Substitutions in a nanobody modelled against Chlamydia IF-3

The target was translation initiation factor IF-3 from Chlamydia trachomatis serovar D: MALNLRINRQIRAPRVRVIGSAGEQLGILSIKEALDLAKEANLDLVEVASNSEPPVCKIMDYGKYRYDVTKKEKDSKKAQHQVRIKEVKLKPNIDDNDFLTKAKQARAFIEKGNKVKVSCMFRGRELAYPEHGYKVIQRMCQGLEDIGFVESEPKLNGRSLICVIAPGTLKTKKK

The starting binder was a nanobody (VHH): EVQLVESGGGLVQPGRSLTLSCAASGFTISRYWTGWYRQAPGKQRELVAAIFFSSKYYADSVKGRFTISRDNAKNSIYLQMNSLRPEDTALYYCAAFLAVSYRSYDYWGQGTQVTVSS

Co-folded model of the target and the binder:
Amino acid sequence: MALNLRINRQIRAPRVRVIGSAGEQLGILSIKEALDLAKEANLDLVEVASNSEPPVCKIMDYGKYRYDVTKKEKDSKKAQHQVRIKEVKLKPNIDDNDFLTKAKQARAFIEKGNKVKVSCMFRGRELAYPEHGYKVIQRMCQGLEDIGFVESEPKLNGRSLICVIAPGTLKTKKK
Amino acid sequence: EVQLVESGGGLVQPGRSLTLSCAASGFTISRYWTGWYRQAPGKQRELVAAIFFSSKYYADSVKGRFTISRDNAKNSIYLQMNSLRPEDTALYYCAAFLAVSYRSYDYWGQGTQVTVSS
Repeated sequence: MALNLRINRQIRAPRVRVIGSAGEQLGILSIKEALDLAKEANLDLVEVASNSEPPVCKIMDYGKYRYDVTKKEKDSKKAQHQVRIKEVKLKPNIDDNDFLTKAKQARAFIEKGNKVKVSCMFRGRELAYPEHGYKVIQRMCQGLEDIGFVESEPKLNGRSLICVIAPGTLKTKKK
Repeated sequence: EVQLVESGGGLVQPGRSLTLSCAASGFTISRYWTGWYRQAPGKQRELVAAIFFSSKYYADSVKGRFTISRDNAKNSIYLQMNSLRPEDTALYYCAAFLAVSYRSYDYWGQGTQVTVSS
């Protein structure tokens, strides 16, 4: 849960990583370019991960975001809910199309409030090139940092590299 | 602009120690996979040591002799190389793997030469 997010002109970083309203990654842009994109979409530029480098901003309706956060807090107080852990499996040599499919799945899980166990299993000679698996895991973790944070750091258990991403932002993780 | 600048290489005798430094600019290294690779003449580049979050990796050939560390305040990683052997002679590269828009971007330094000989 994020409170007091910086929006629009409150954002002080000169360059930001921008995520579009549909979750599309728009890359690293100047603050002016990012603000222009948000204005063109009739939305806000919201700094969702200020401790990232560069800070991560998302183009979204900030008023709706605040309303949804408040409603979710009320619903949590009234209802029993189960946090479920969904798994997304990756290969160290996964191609970009398959990776994007897995990333869409992981994003959807997190948006519904689930934790995501991201696992990458090394087979045969793949364990001799561990950087390939770490690279894939990092792509997933960094790609989801606007809506999730790494709860369990990537660790190699036998032949599987495993981490857990929980809903929330880096700022909501900070003590 | 992302940059990685290595320093600390040199000529040393076998059994001696050397510390490599890699200063990063244009990004904060604390949550990215960063590490050291080396390439000897006529050989393929190999991963020597890496750090990602709190996890560290070492190639079997350097375990117990090399230590990777990270100083977040200086935005740098280090490779402490103890008990150096002639076979450790190589050009050592600092590397960082960043992800933007679900795409991975590899950044490499220019390398620093380590030569271990009598």

The site centred on the target's helix from Pro130 to Gly143, flanked by a loop bearing Glu153 and Pro154, a hydrophobic patch around Phe99 and Leu100, and a loop bearing Glu53. All structures and outcomes here came from computational prediction, and real binding may differ. Numbering is sequential along each chain and follows no antibody scheme. Each design was made from, and compared with, the best so far, called the baseline.

The first design carried p.Trp33Phe in CDR1, where tryptophan lay against the target's Glu131 and Tyr134 and made a backbone hydrogen bond to Gln138. It was predicted to bind better and became the baseline. Phenylalanine kept the same contacts, so its smaller ring may simply have fitted the helix more comfortably.

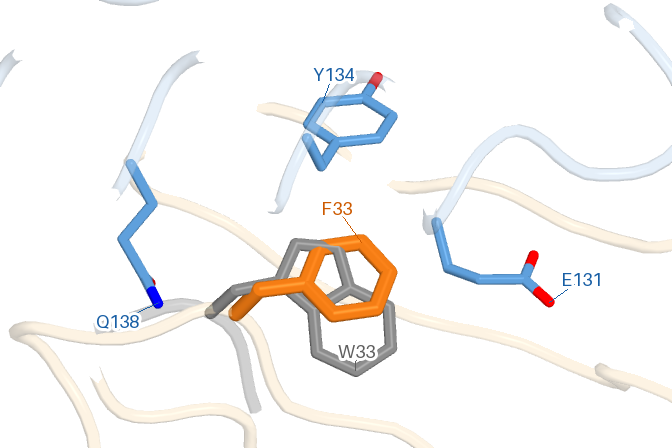
The substitution p.Trp33Phe, with the old side chain gray, the new one orange, and the target's Glu131, Tyr134 and Gln138 blue. Each close-up shows one of several predicted models, with close polar atoms joined by dashes; the text follows the consensus of the predictions, so the two can differ.

Next came p.Phe53Leu/p.Tyr57Met/p.Phe97Pro/p.Leu98His. In CDR2, Phe53 had touched the target's Val150, Glu153 and Pro154, and Tyr57 its Pro130. In CDR3, Phe97 had contacted the target's Lys135 and Gln138, and Leu98 had grazed the latter. This design ranked far lower. The binder shifted, His98 reached the target's Ile28, and CDR2 lost hydrogen bonds to Glu153 and Pro154. Proline may have distorted CDR3, although no substitution was isolated.

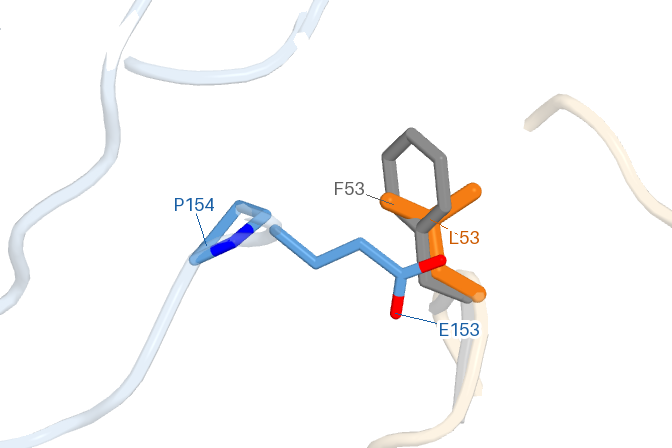
The substitution p.Phe53Leu beside the target's Glu153 and Pro154, with the old binder overlaid on the new pose.

In CDR1, p.Tyr32Val replaced a ring that rested on the target's Gln138. The ranking hardly moved, and the baseline stayed. Valine only brushed Gln138 and Gln142, suggesting that the ring contributed little.

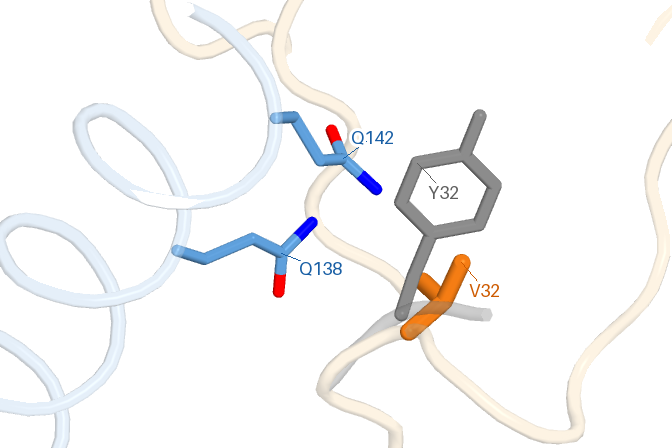
The substitution p.Tyr32Val near the target's Gln138 and Gln142.

The substitution p.Ser54Arg changed a CDR2 serine that hydrogen bonded to the target's Glu153 and Lys155. Predicted binding was about the same. Arginine formed a salt bridge with Glu153 in place of those bonds, perhaps an even trade.

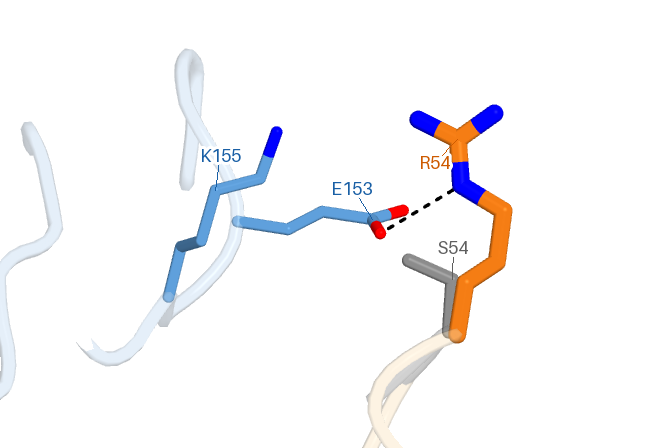
The substitution p.Ser54Arg with the target's Glu153 and Lys155.

The following design combined p.Ile29Val/p.Tyr32Val/p.Phe52Tyr/p.Phe53Leu. In CDR1, Ile29 had no lasting contact and Tyr32 touched the target's Gln138. In CDR2, Phe52 lay against the target's Tyr134, Gln138 and Pro154, and Phe53 against its Val150, Glu153 and Pro154. The design came out level with the baseline and was not kept. Tyr52 retained its predecessor's partners, while Leu53 lost the target's Val150 and the binder's Arg103 gained a salt bridge to Asp96. Gains and losses may have cancelled.

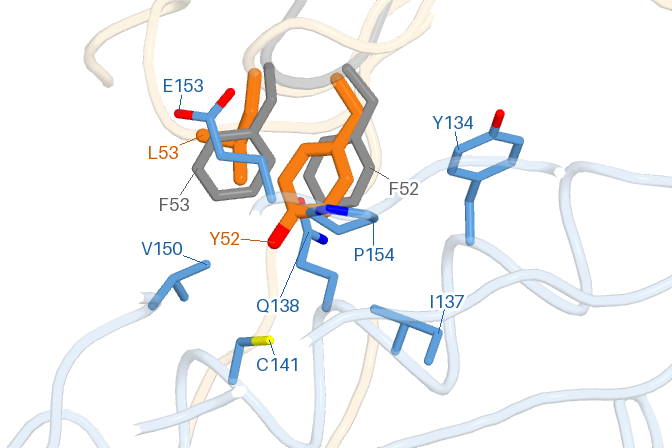
The substitutions p.Phe52Tyr/p.Phe53Leu among target residues including Tyr134, Gln138, Val150, Glu153 and Pro154.

In p.Phe52Tyr/p.Phe53Leu/p.Tyr57Met/p.Ala99Val, the same CDR2 pair changed along with Tyr57, which touched the target's Pro130, and CDR3's Ala99, which touched its Gln138, Arg139 and Gln142. This design came out slightly ahead in the prediction, and all four substitutions entered the baseline. Val99 added contact with the target's Lys135 and a backbone hydrogen bond to Gln142. Framework Tyr37 gained a hydrogen bond to the target's Glu131, while the binder's Phe33 lost its bond to Gln138. Valine plausibly covered the helix better than alanine, but the credit belonged to the group.

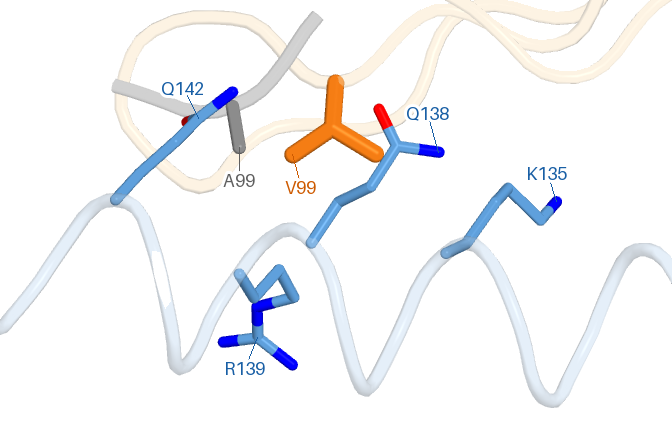
The substitution p.Ala99Val against the target's Lys135, Gln138, Arg139 and Gln142.

Further along CDR3, p.Ser101Gly removed the side chain of a residue that only skimmed the target's Gln142. The change was predicted to improve binding and was carried forward. Gly101 hydrogen bonded to Gln142 through its backbone, and the binder's Ser54 regained a bond to Lys155. Glycine allows backbone angles that other residues disfavor, which may have let the loop settle against the helix.

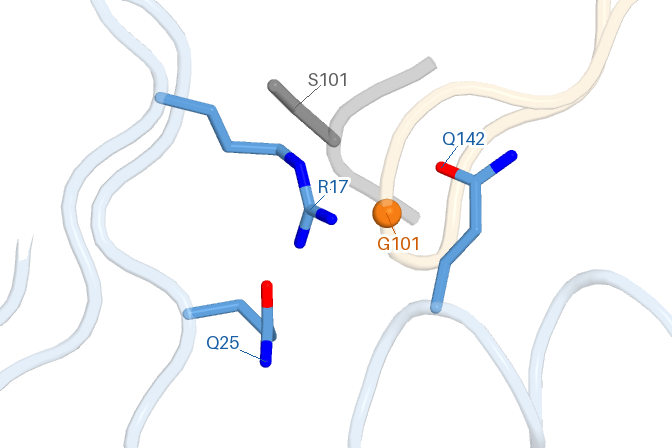
The substitution p.Ser101Gly near the target's Arg17, Gln25 and Gln142, with the old binder overlaid on the new pose.

Another design introduced p.Leu53His/p.Phe97Asp/p.Val100Ser/p.Tyr102Trp. Leu53 had touched the target's Glu153, Phe97 its Glu131 and Lys135, and Val100 its Ile28. Tyr102 in CDR3 had rested on the target's Gln25, Phe99, Leu100 and Gly143, with a backbone bond to Arg139. The result was neither superior nor inferior by the score. In a shifted pose, Trp102 reached further hydrophobic target residues, Ala103, Met140 and Leu144, and Asp97 bonded to Gln138, but Ser100 had no stable partner. Wider burial of the ring may have offset losses elsewhere.

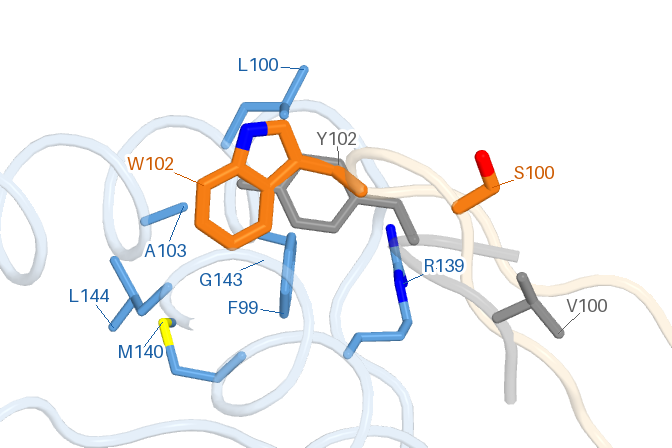
The substitutions p.Val100Ser/p.Tyr102Trp with target residues including Phe99, Leu100, Ala103, Met140 and Leu144.

With p.Val100Thr, a hydroxyl replaced a methyl group on the CDR3 residue touching the target's Ile28. This design ranked alongside the baseline. Threonine preserved the contact, probably because it shares valine's branched shape.

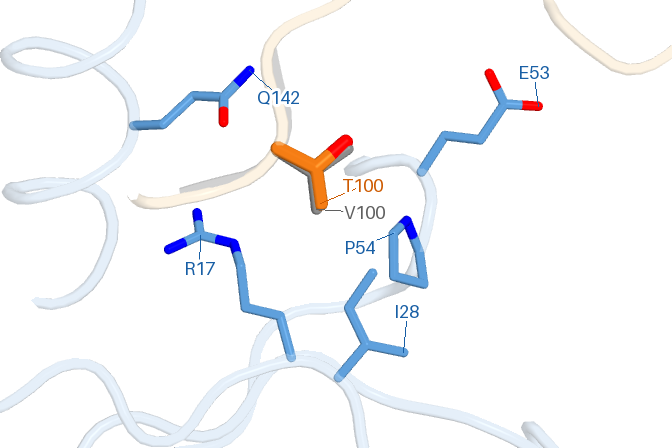
The substitution p.Val100Thr near the target's Arg17, Ile28 and Gln142.

The substitution p.Tyr32Val was then applied to the current baseline, in which the tyrosine only grazed the target's Glu53 and Gln138. Predicted binding was essentially unchanged. Valine stayed at the fringe and the binder shifted. Its Thr28 and Arg31 lost hydrogen bonds to the target's Glu53 and Asn51, while Arg31 found Gln142 and Glu145 instead, possibly in compensation.

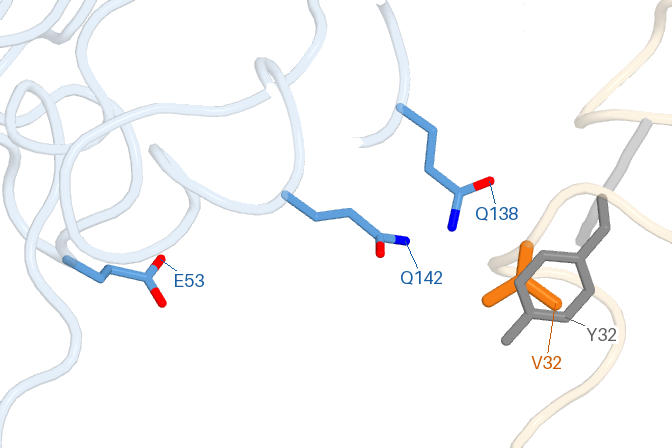
The substitution p.Tyr32Val with the target's Glu53, Gln138 and Gln142.

In CDR2, p.Ser54Glu put an acid in place of the serine bonded to the target's Glu153 and Lys155. The prediction showed little difference. Glu54 made no persistent contact, while the binder's Arg31 and Tyr52 gained hydrogen bonds to Gln138. The serine's bonds therefore seemed replaceable.

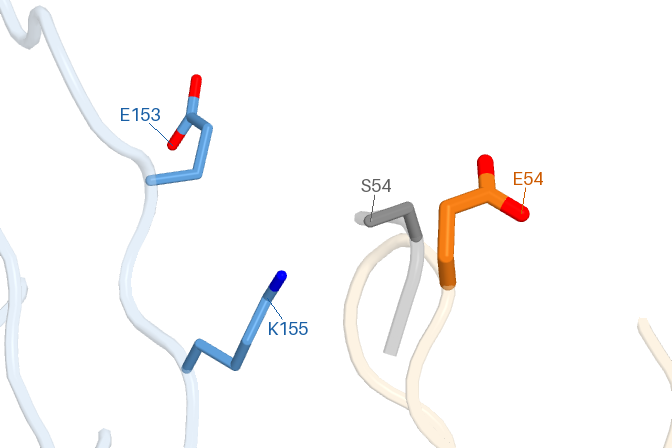
The substitution p.Ser54Glu beside the target's Glu153 and Lys155.

The next combination was p.Tyr32Ile/p.Met57Tyr/p.Val100Thr/p.Tyr105Glu. Tyr32 had skimmed the target's Glu53 and Gln138, Met57 had lain against its Pro130 and Tyr134, and Val100 against its Ile28. CDR3's Tyr105 had no regular partner. The design was predicted to bind worse. The pose moved and Ile32 met the target's Gln138, but Tyr57 did not reach Tyr134 and Thr100 let go of Ile28. Since p.Val100Thr alone was neutral and position 32 had tolerated valine, the changes at 57 and 105 were plausible but unproven causes.

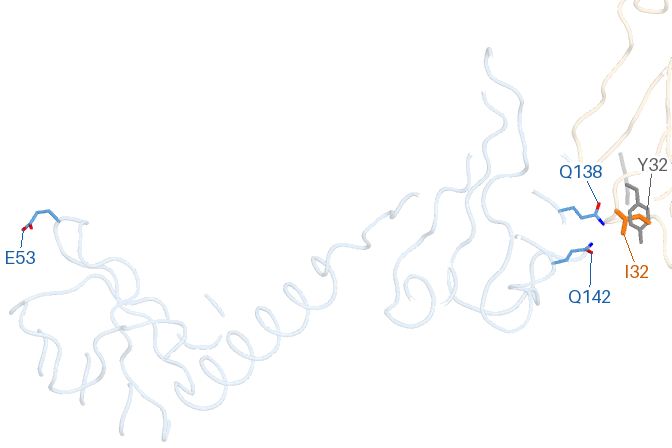
The substitution p.Tyr32Ile near the target's Glu53, Gln138 and Gln142.

The substitution p.Leu53Lys placed a positive charge where leucine touched the target's Glu153. It left the ranking about where it was. Lysine lay against Glu153 without forming a salt bridge, and the binder's Ser54 lost its hydrogen bonds. A nearby opposite charge was apparently not enough to help.

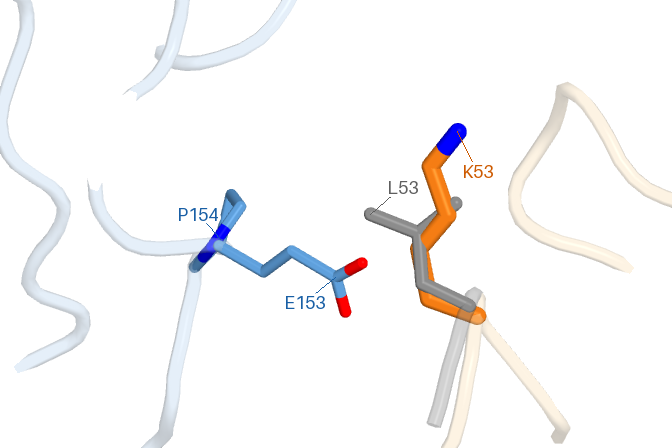
The substitution p.Leu53Lys with the target's Glu153 and Pro154.

Back in CDR1, p.Tyr32Arg replaced the ring that lightly touched the target's Glu53 and Gln138. This design was on a par with the baseline. Arginine only brushed Gln138 and Gln142, and the binder shifted away from its bonds to Glu53 and Asn51, much as with valine. Position 32 again appeared to contribute little.

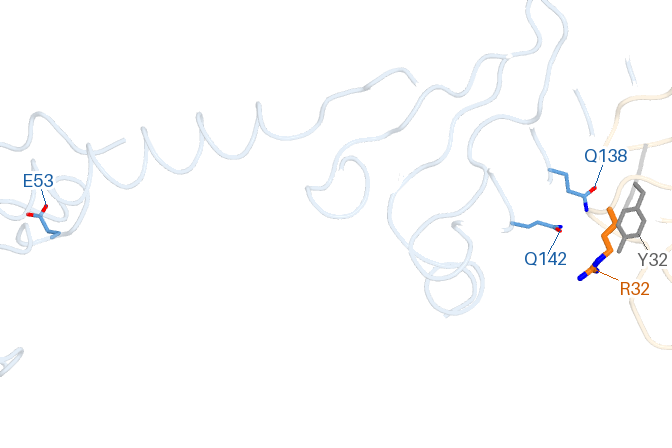
The substitution p.Tyr32Arg beside the target's Glu53, Gln138 and Gln142.

All three CDRs changed in p.Tyr32His/p.Tyr52Leu/p.Gly101Glu/p.Tyr102Ile. Tyr32 had been peripheral, whereas Tyr52 had touched the target's Tyr134, Gln138 and Pro154, Gly101 had bonded to its Gln142, and Tyr102 had covered its hydrophobic patch and Gln25. The design came out behind in the prediction. In an altered pose, His32 bonded to the target's Gln138, but Leu52 lost Pro154, Glu101 lost Gln142 and Ile102 lost Gln25. Removing glycine was a likely contributor, given its earlier benefit, although the missing rings may also have mattered.

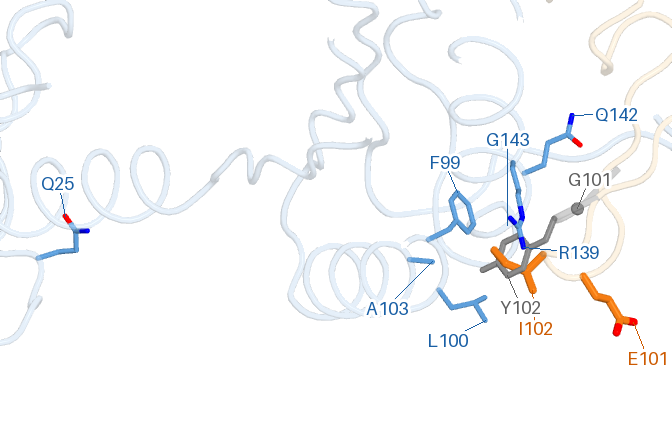
The substitutions p.Gly101Glu/p.Tyr102Ile with target residues including Gln25, Phe99, Leu100 and Gln142.

The substitution p.Leu53His was also made alone, replacing the leucine that rested on the target's Glu153. It probably ranked lower, though with some doubt. Histidine still touched Glu153, and the binder's Ser54 lost its hydrogen bonds. Lysine had caused the same loss without penalty, so the contacts did not explain the result.

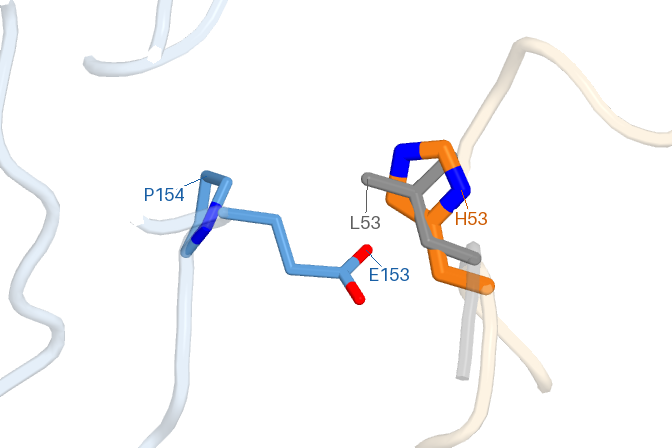
The substitution p.Leu53His next to the target's Glu153 and Pro154.

The best design overall carried p.Trp33Phe/p.Phe52Tyr/p.Phe53Leu/p.Tyr57Met/p.Ala99Val/p.Ser101Gly. It ranked far higher than the start, and its interface was predicted with confidence.

Its sequence was: EVQLVESGGGLVQPGRSLTLSCAASGFTISRYFTGWYRQAPGKQRELVAAIYLSSKMYADSVKGRFTISRDNAKNSIYLQMNSLRPEDTALYYCAAFLVVGYRSYDYWGQGTQVTVSS

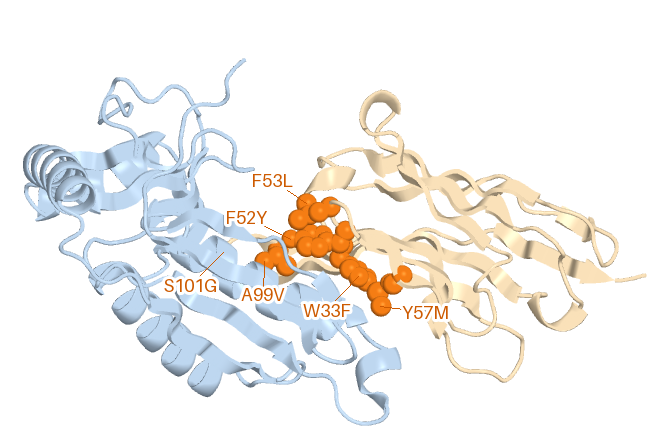
The final complex, with the target pale blue, the binder pale orange, and side chains that differ from the start as orange spheres.

The predictions favored a binder that covered the target's central helix with aromatic and other hydrophobic side chains, here the binder's Phe33, Tyr52, Met57, Phe97 and Val99. Polar contacts accompanied them, from the binder's Tyr37 to the target's Glu131 and from its Asp106 to the target's Lys135. The clearest preferences, each shown by a single substitution, were phenylalanine over tryptophan at binder position 33 and glycine over serine at 101, where the backbone met the target's Gln142. A large ring at binder position 102 appeared to suit the target's Phe99 and Leu100, although that position was never varied alone.

Binder positions 32 and 54 accepted quite different side chains without gain, while 100 accepted threonine and 53 lysine. The predictions leaned against histidine alone at 53. They also disfavored the combinations that put proline at 97, glutamate at 101, or tyrosine at 57 with glutamate at 105, although those penalties could not be assigned to any one substitution.